Minibinder mutations against a MarR family regulator

The target is a DNA-binding MarR family transcriptional regulator from Anaeroplasma.

Target sequence: MEEHFGHKINYISNIIKREIENLKSIQRMEKISGTNSFILVYISDNEEKVYQKDIERKFGITRSTASKVISLMEAKGMIIRKGCDNDLRLKQLVLTDEAKKTVLAVKEDLNKFEKRLTYGLTEEEKELLSSILGKMERNIFEGGKNNAS

Starting binder sequence: SRRDAETALIFFYFILFDLSKFRRTVAENGRLTPDELEGYGDAVTAALNVASDGPMLALAREFRDAYDAYLRR

Folding the sequences together gives this model.
């Protein structure tokens, strides 16, 4: 019987999705922030001070929506508003220690999962796998031979 | 950068899980509450704005299409 690689990839993809969805750090982040997890991650990863206008621009949401979501996260103890040094009209958005720990745990768990998934693969095998997956993607979107080059 | 790549990976999975939850909720309940509808609409908007690579943008567009299809019901 000829192998069906699409089936194999779909099967592994579904397993990966379930494994990641069941990571405790992922489940905790979903409970705390629901669909607002982007905001916590953005604040955590941004090296510059973050203000509400930055959230509005980054996520393309209105001032009203941003204010509502930030206030909700503040009420849940995930974000605090901190006064700037010489401009009390500006309030920096800062993650609480609990929020910082949750974002870091997500990063750690995703890295651990990737290492588990690729255990025993050489660097050459990983490079080949990336190349093979890229070819399959191009075949699907471009019908194989038409304008792949 | 490494930080940008990690952020992209996290955003990719949160878009994926938001879409999965959206589809599951619609399949199980038939209807979204007004709060759920607003929240998923904001999630679609955020996904489209944060998508920084081809796979993430394709996923964000899939989420938008699913949401728009629900609105047309």
């Amino acid at each position: 019987m000829e192998e069906h690689f699409g089936h194999k990839i779909n099967y592994i993809s579904n397993i990966i999705k379930r494994e990641i969805e069941n990571l405790k750090s992922i489940q905790r982040m979903e409970k705390i922030s629901g669909t607002n997890s982007f905001i916590l991650v953005y604040i955590s990863d941004n090296e510059e001070k973050v203000y509400q206008k930055d959230i509005e621009r980054k996520f393309g949401i209105t001032r009203s929506t941003a204010s509502k979501v930030i206030s909700l996260m503040e009420a849940k103890g995930m974000i605090i508003r901190k006064g700037c040094d010489n401009d009390l009209r500006l309030k920096q958005l800062v993650l609480t220690d609990e929020a910082k720990k949750t974002v870091l745990a997500v990063k750690e768990d995703l890295n651990k999962f990737e290492k588990r998934l690729t255990y025993g693969l050489t660097e050459e095998e990983k490079e080949l796998l990336s190349s093979i997956l890229g070819k399959m993607e191009r075949n699907i979107f471009e019908g194989g031979k038409n304008n792949a080059s | 950068s490494r930080r940008d790549a990690e952020t992209a990976l996290i955003f990719f999975y949160f878009i994926l899980f938001d879409l999965s939850k959206f589809r599951r909720t619609v399949a199980e309940n038939g209807r979204l509450t007004p709060d759920e509808l607003e929240g998923y609409g904001d999630a679609v908007t955020a996904a489209l704005n944060v998508a920084s690579d081809g796979p993430m943008l394709a996923l964000a567009r899939e989420f938008r299409d699913a949401y728009d299809a629900y609105l047309r019901r």

All structures and outcomes here come from computational prediction and scoring of the interface, and none has been checked by experiment.

1. Binder Ser20 hydrogen-bonds to target Lys17, and Val50, on the binder's second helix, touches target Phe38 and Phe59. What does S20F/V50Q do? Prediction: The pair is inferior by the score, so the starting design remains the incumbent, the best so far. Phe20 meets Lys17 without the hydrogen bond, and both Gln50 and binder Ile15 lose Phe38. Either the missing bond or the thinner hydrophobic cover could be responsible.

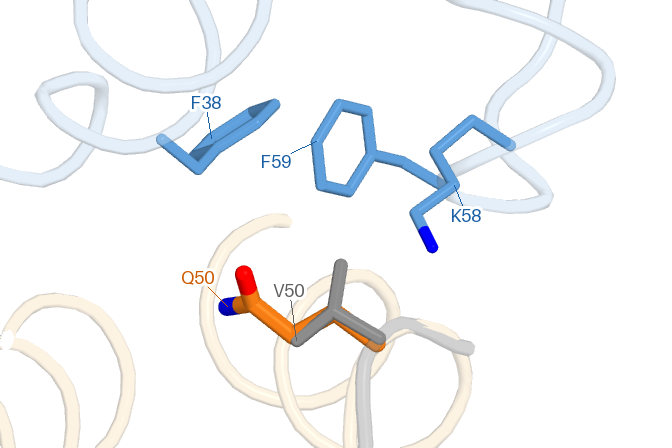
V50Q beside target Phe38, Lys58 and Phe59, with the old side chain gray, the new one orange and target residues blue. These views use one predicted model apiece and draw its polar contacts as dashes; the text goes by what most predictions agree on, which may be fewer bonds.

2. What if S20P alone replaces that first-helix serine, the partner of target Lys17? Prediction: Computed affinity decreases sharply. Pro20 makes no lasting contact with the target. Proline also lacks the backbone hydrogen that a helix needs, so it probably distorts the binder's main contact helix.

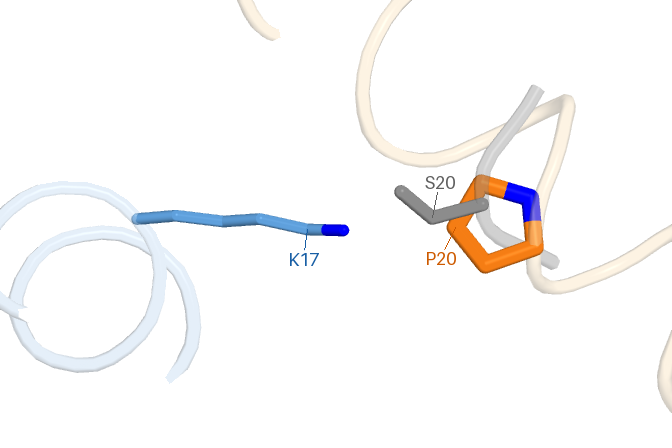
S20P near target Lys17.

3. Binder Phe17, on the first helix, rests against target Ile20, Glu21 and Ile26. How does F17Y fare? Prediction: The score is essentially unchanged, and the incumbent stays. Tyr17 keeps these neighbours and adds target Glu30, while binder Phe14 reaches target Val106. The shared ring seems to matter more than the hydroxyl.

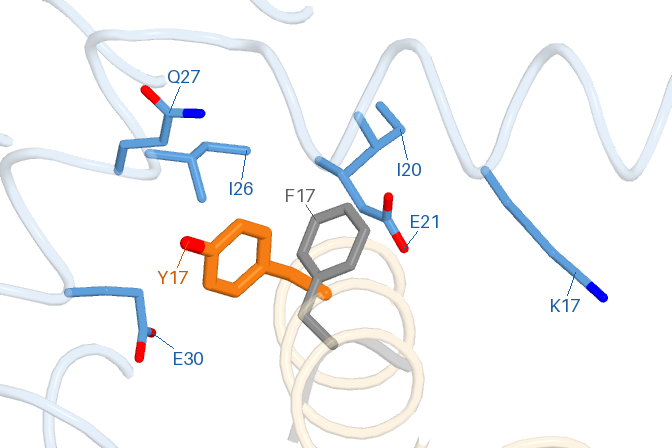
F17Y among target Ile20, Glu21, Ile26 and Glu30.

4. Near the start of the binder, Arg3 touches target Asp45, hydrogen-bonds to its backbone, forms a salt bridge with target Glu47 and lies near target Lys107. What follows from R3K? Prediction: The designs come out about level, and the mutation is set aside. Lys3 retains only the touch on Asp45. Relief from repulsion by Lys107 may offset the lost polar bonds.

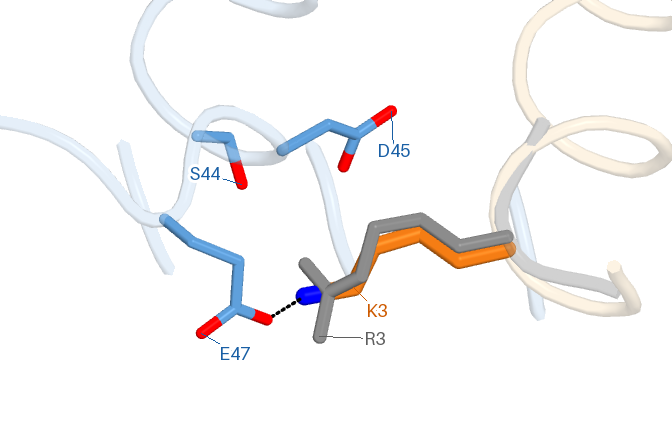
R3K beside target Ser44, Asp45 and Glu47.

5. Binder Ala47, on the second helix, only grazes target Phe38. What is the effect of A47R? Prediction: It is predicted to weaken binding. Arg47 lies against Phe38 and hydrogen-bonds to the backbone of target Thr35, and binder Glu6 gains a bond to target Asn111. These gains do not explain the result, though confining a large charged group may be costly.

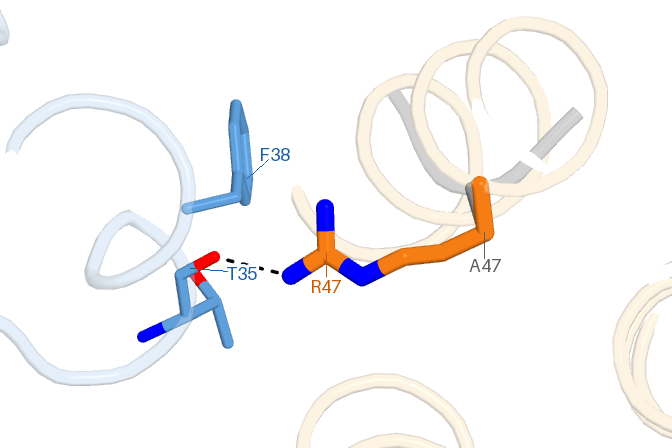
A47R near target Thr35 and Phe38.

6. Binder Phe11, on the first helix, contacts target Phe38 and Val41. Does F11W change the picture? Prediction: Modelled affinity holds about steady, and Phe11 is kept. Trp11 extends to target Lys58, but binder Lys21 loses its salt bridge to target Glu30, and binder Val50 leaves Phe38. The gain and losses may cancel.

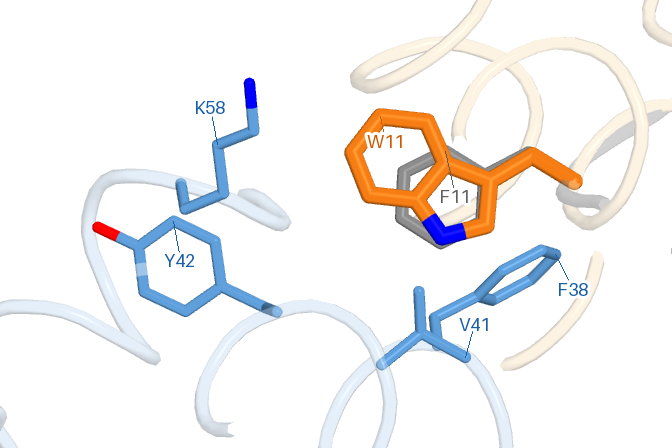
F11W among target Phe38, Val41, Tyr42 and Lys58.

7. Binder Phe11 touches target Phe38 and Val41, while Asn49, on the binder's second helix, touches target Phe59 and hydrogen-bonds to its backbone. How does F11I/N49Y compare? Prediction: It comes out behind. Ile11 scarcely reaches Phe38, which binder Ile15 also loses. Tyr49 meets target Phe59 and Gly60 without the hydrogen bond. Each mutation gives something up, so the cost cannot be assigned to either.

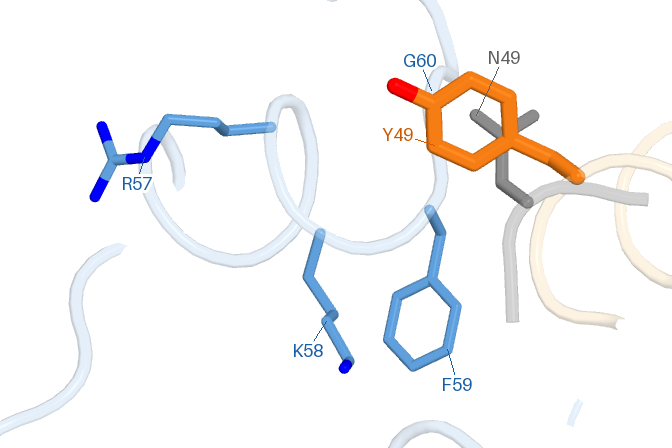
N49Y beside target Lys58, Phe59 and Gly60.

8. Binder Asp18, on the first helix, touches only target Thr35. What happens with D18F? Prediction: The mutation is predicted to strengthen binding, and this design becomes the incumbent. Phe18 spans target Glu30, Gly34, Thr35 and Phe38. The ring probably covers surface that aspartate left open, while removing a negative charge near Glu30. Elsewhere, binder Tyr13 gains a hydrogen bond to target Glu114 and binder Phe11 reaches target Tyr42, although binder Arg3 and Glu38 lose their salt bridges.

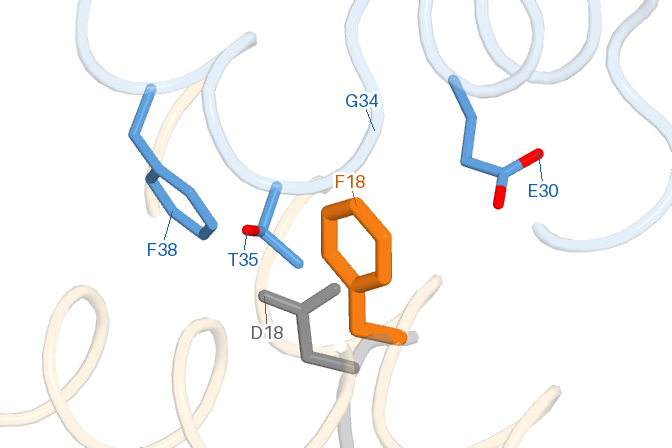
D18F among target Glu30, Gly34, Thr35 and Phe38.

9. Binder Phe18 now covers that patch, and binder Ser20 only brushes target Lys17 and Glu21. Where does F18V/S20D land? Prediction: It is inferior to the incumbent by the score. Val18 reaches only target Thr35. Asp20 forms a salt bridge with Lys17 but sits near the negative Glu21. Loss of the ring, charge repulsion or both may outweigh the new bridge.

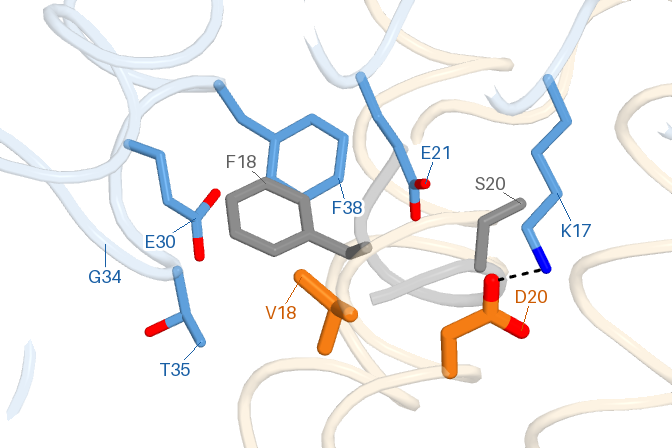
F18V/S20D with target Lys17, Glu21, Glu30, Thr35 and Phe38.

10. On the binder's first helix, Phe14 contacts target Ile26, Ser37, Phe38, Val41 and Val106. Binder Phe17 contacts target Ile20, Glu21, Ile26, Gln27 and Glu30. What does F14W/F17W do? Prediction: Expected affinity decreases greatly. Trp14 hydrogen-bonds to Ser37 but otherwise keeps only Phe38, and Trp17 loses Glu21 and Gln27. Binder Thr7, Phe11 and Ile15 also shed contacts, suggesting that the larger rings disturb how the helix sits.

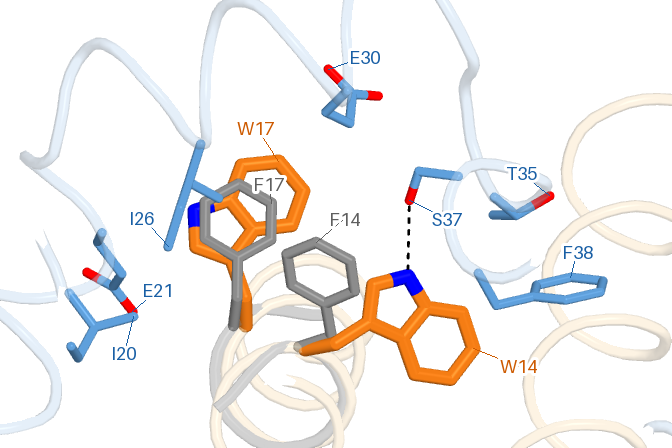
F14W/F17W with target Ile20, Ile26, Glu30, Ser37 and Phe38.

11. Binder Phe11 lies against target Phe38, Val41 and Tyr42, and Leu16, on the same binder helix, against target Lys17 and Ile20. What comes of F11S/L16A? Prediction: The variant falls far behind. Ser11 and Ala16 make only glancing contact, with target Phe38 and Glu21 respectively, and binder Phe14 loses target Val41 and Val106. Shortening both side chains probably removes too much hydrophobic packing.

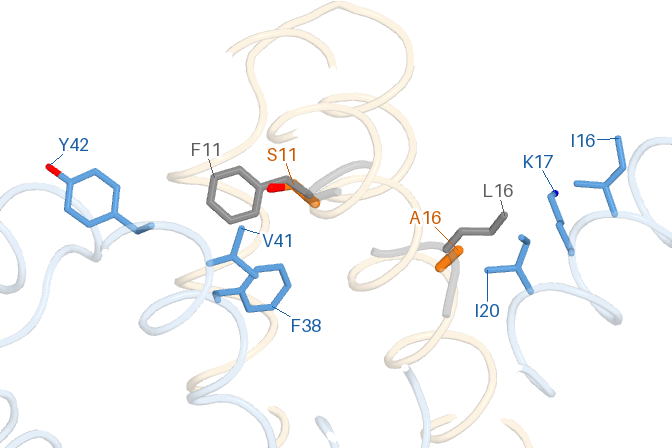
F11S/L16A with target Lys17, Ile20, Phe38, Val41 and Tyr42.

12. Binder Phe14 sits among target Ile26, Ser37, Phe38, Val41 and Val106, and binder Phe18 covers target Glu30, Gly34, Thr35 and Phe38. How does F14W/F18W perform? Prediction: It is far inferior by the score. Trp14 hydrogen-bonds to Ser37 and exchanges Val41 and Val106 for target Met29 and Glu30, while Trp18 loses Phe38. Crowding is plausible. Step 10 shares F14W, but neither step isolates it.

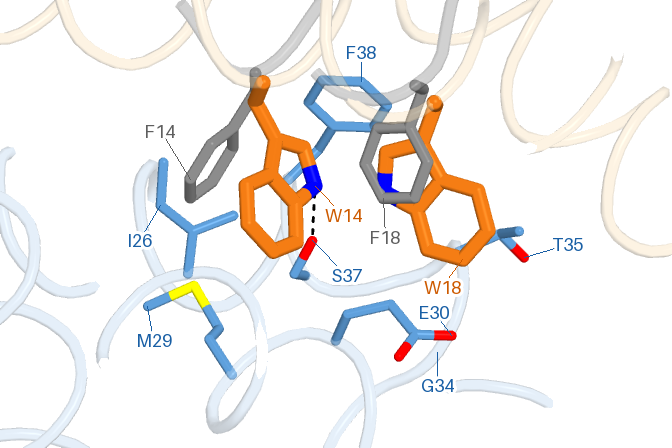
F14W/F18W with target Ile26, Met29, Glu30, Gly34, Ser37 and Phe38.

13. Binder Phe17 touches target Ile20, Glu21, Ile26, Gln27 and Glu30, and binder Lys21 forms a salt bridge with Glu30. What about F17S/K21R? Prediction: Together they are predicted to weaken binding. Arg21 preserves the bridge, whereas Ser17 offers only a hydrogen bond to Glu30. The missing ring is the likelier cause, although the two mutations are not tested separately.

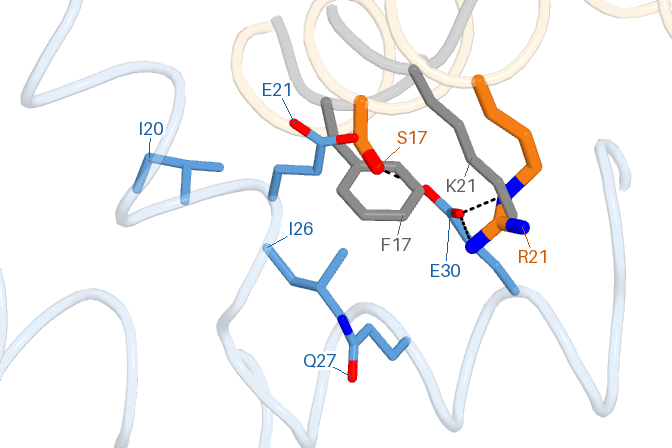
F17S/K21R near target Ile20, Glu21, Ile26, Gln27 and Glu30.

14. Binder Phe14 occupies the largely hydrophobic site that includes target Ile26, Val41 and Val106, and binder Leu16 touches target Lys17 and Ile20. What results from F14Y/L16Y? Prediction: Modelled affinity decreases. Tyr14 hydrogen-bonds to the Ile26 backbone and gains target Met29, but leaves both valines. Tyr16 trades Ile20 for target Glu21, and binder Phe17 loses Ile20 too. The new polar contacts apparently fail to repay the hydrophobic losses.

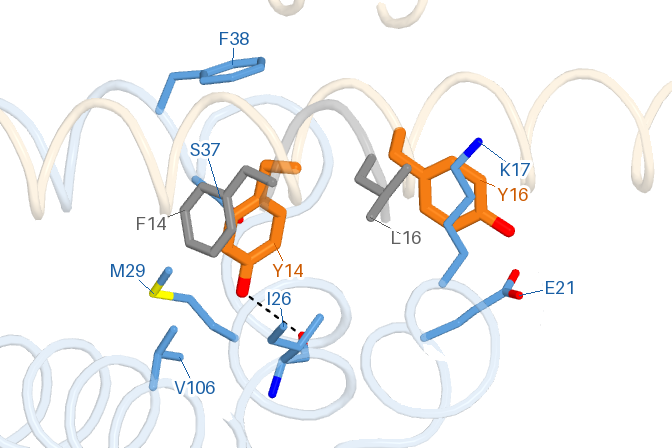
F14Y/L16Y with target Lys17, Glu21, Ile26, Met29 and Val106.

15. Binder Phe11 adjoins target Phe38, Val41 and Tyr42. Does F11Y make a difference? Prediction: It roughly ties with the incumbent and is not adopted. Tyr11 still touches Phe38 and Val41, and hydrogen-bonds to the backbones of Phe38 and Tyr42. Those bonds may merely repay the cost of taking the hydroxyl out of water. As in step 6, another aromatic ring is tolerated here.

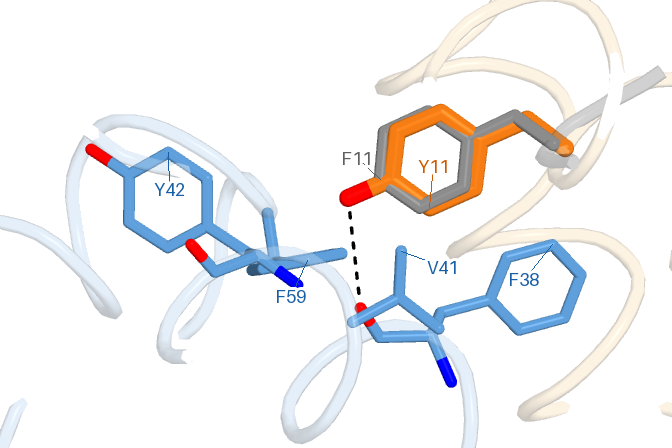
F11Y among target Phe38, Val41, Tyr42 and Phe59.

16. Binder Arg3 now touches target Asp45 and Glu47, and binder Phe14 contacts target Ile26, Ser37, Phe38, Val41 and Val106. How does R3K/F14L fare? Prediction: Computed affinity increases, and both mutations pass into the incumbent. Lys3 keeps Asp45, Leu14 settles against target Met29, Ser37 and Phe38, and binder Ala46 gains target Phe59. The smaller leucine may let the helices seat more comfortably despite having fewer partners. The tie for R3K in step 4 points toward F14L, but that comparison predates D18F, so the credit remains uncertain.

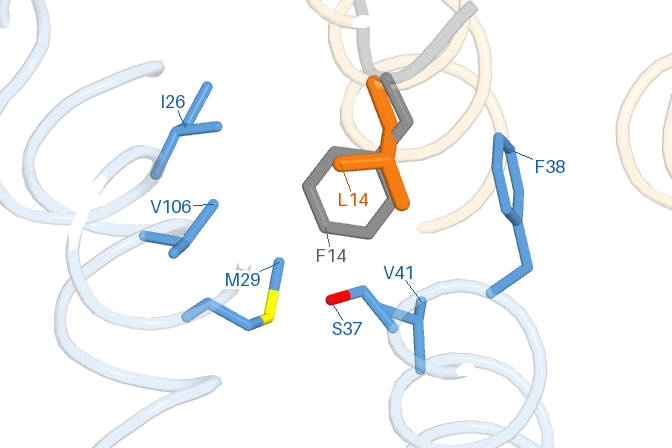
F14L among target Ile26, Met29, Ser37, Phe38, Val41 and Val106.

17. Binder Thr7, on the first helix, touches and hydrogen-bonds to target Asp45. What does T7R bring? Prediction: The score shows no clear change, so Thr7 stays. Arg7 bonds to the backbone of Asp45, and one polar link seems to stand in for the other.

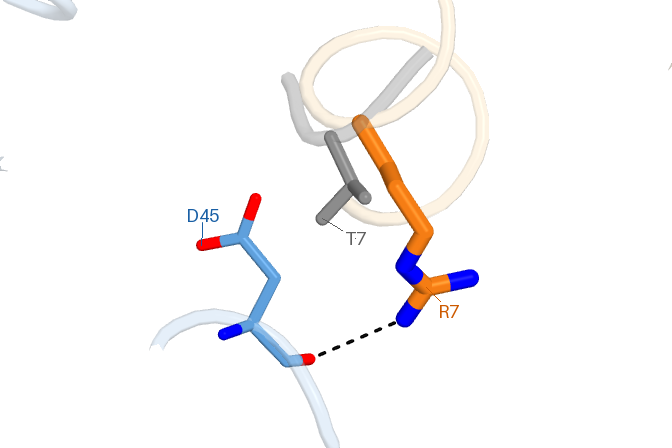
T7R beside target Asp45.

18. Binder Leu14 meets target Met29, Ser37 and Phe38, and binder Phe18 meets target Glu30, Gly34, Thr35 and Phe38. What is the effect of L14F/F18Y? Prediction: This pair comes out behind the incumbent. Phe14 regains target Ile26, Val41 and Val106, while Tyr18 hydrogen-bonds to Ser37 but leaves Gly34 and Thr35. Binder Leu9 and Tyr13 no longer rest against target Glu114. Added bulk at either position may shift the helix.

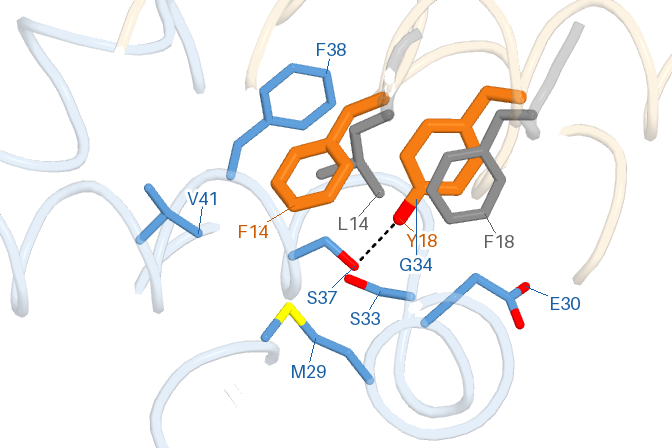
L14F/F18Y with target Met29, Glu30, Gly34, Ser37, Phe38 and Val41.

The best design overall is the incumbent from step 16, which carries R3K/F14L/D18F. It is far superior to the start by the score, and its interface is predicted with confidence.

Final binder sequence: SRKDAETALIFFYLILFFLSKFRRTVAENGRLTPDELEGYGDAVTAALNVASDGPMLALAREFRDAYDAYLRR

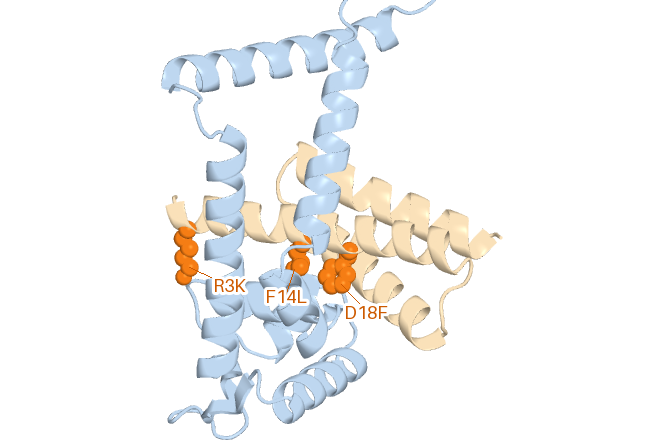
The whole final complex, with the target pale blue, the binder pale orange and the side chains changed by R3K/F14L/D18F as orange spheres.

The predictions favor a binder whose first helix presents a broad hydrophobic face to target Ile20, Ile26, Met29, Phe38, Val41 and Leu110. On that helix, they favor an aromatic ring at position 11, where phenylalanine, tyrosine and tryptophan score alike, and phenylalanine or tyrosine at 17. Phenylalanine at 18, lying over target Gly34 and Thr35, is the one gain traced to a single mutation. Leucine at 14 is favored in combination with lysine at 3.

Around this core, binder Ile10 and Tyr13 cover target Leu110, binder Leu16 meets target Ile20, and binder Ala46 and Val50 bring the second helix against target Phe38 and Phe59. Polar links join binder Thr7, Tyr13, Lys21 and Asn49 to target Asp45, Glu114, Glu30 and the Phe59 backbone, respectively. Binder positions 3 and 7 tolerate the polar replacements tried.

The predictions disfavor proline at binder position 20 and arginine at 47. Paired mutations, which are harder to interpret, also argue against tryptophan or tyrosine at 14, small side chains at 11, 17 or 18, and rings larger than phenylalanine at 18. Extra hydrogen bonds repeatedly bring no predicted advantage, so the modelled preference is for hydrophobic side chains sized to fit their sites.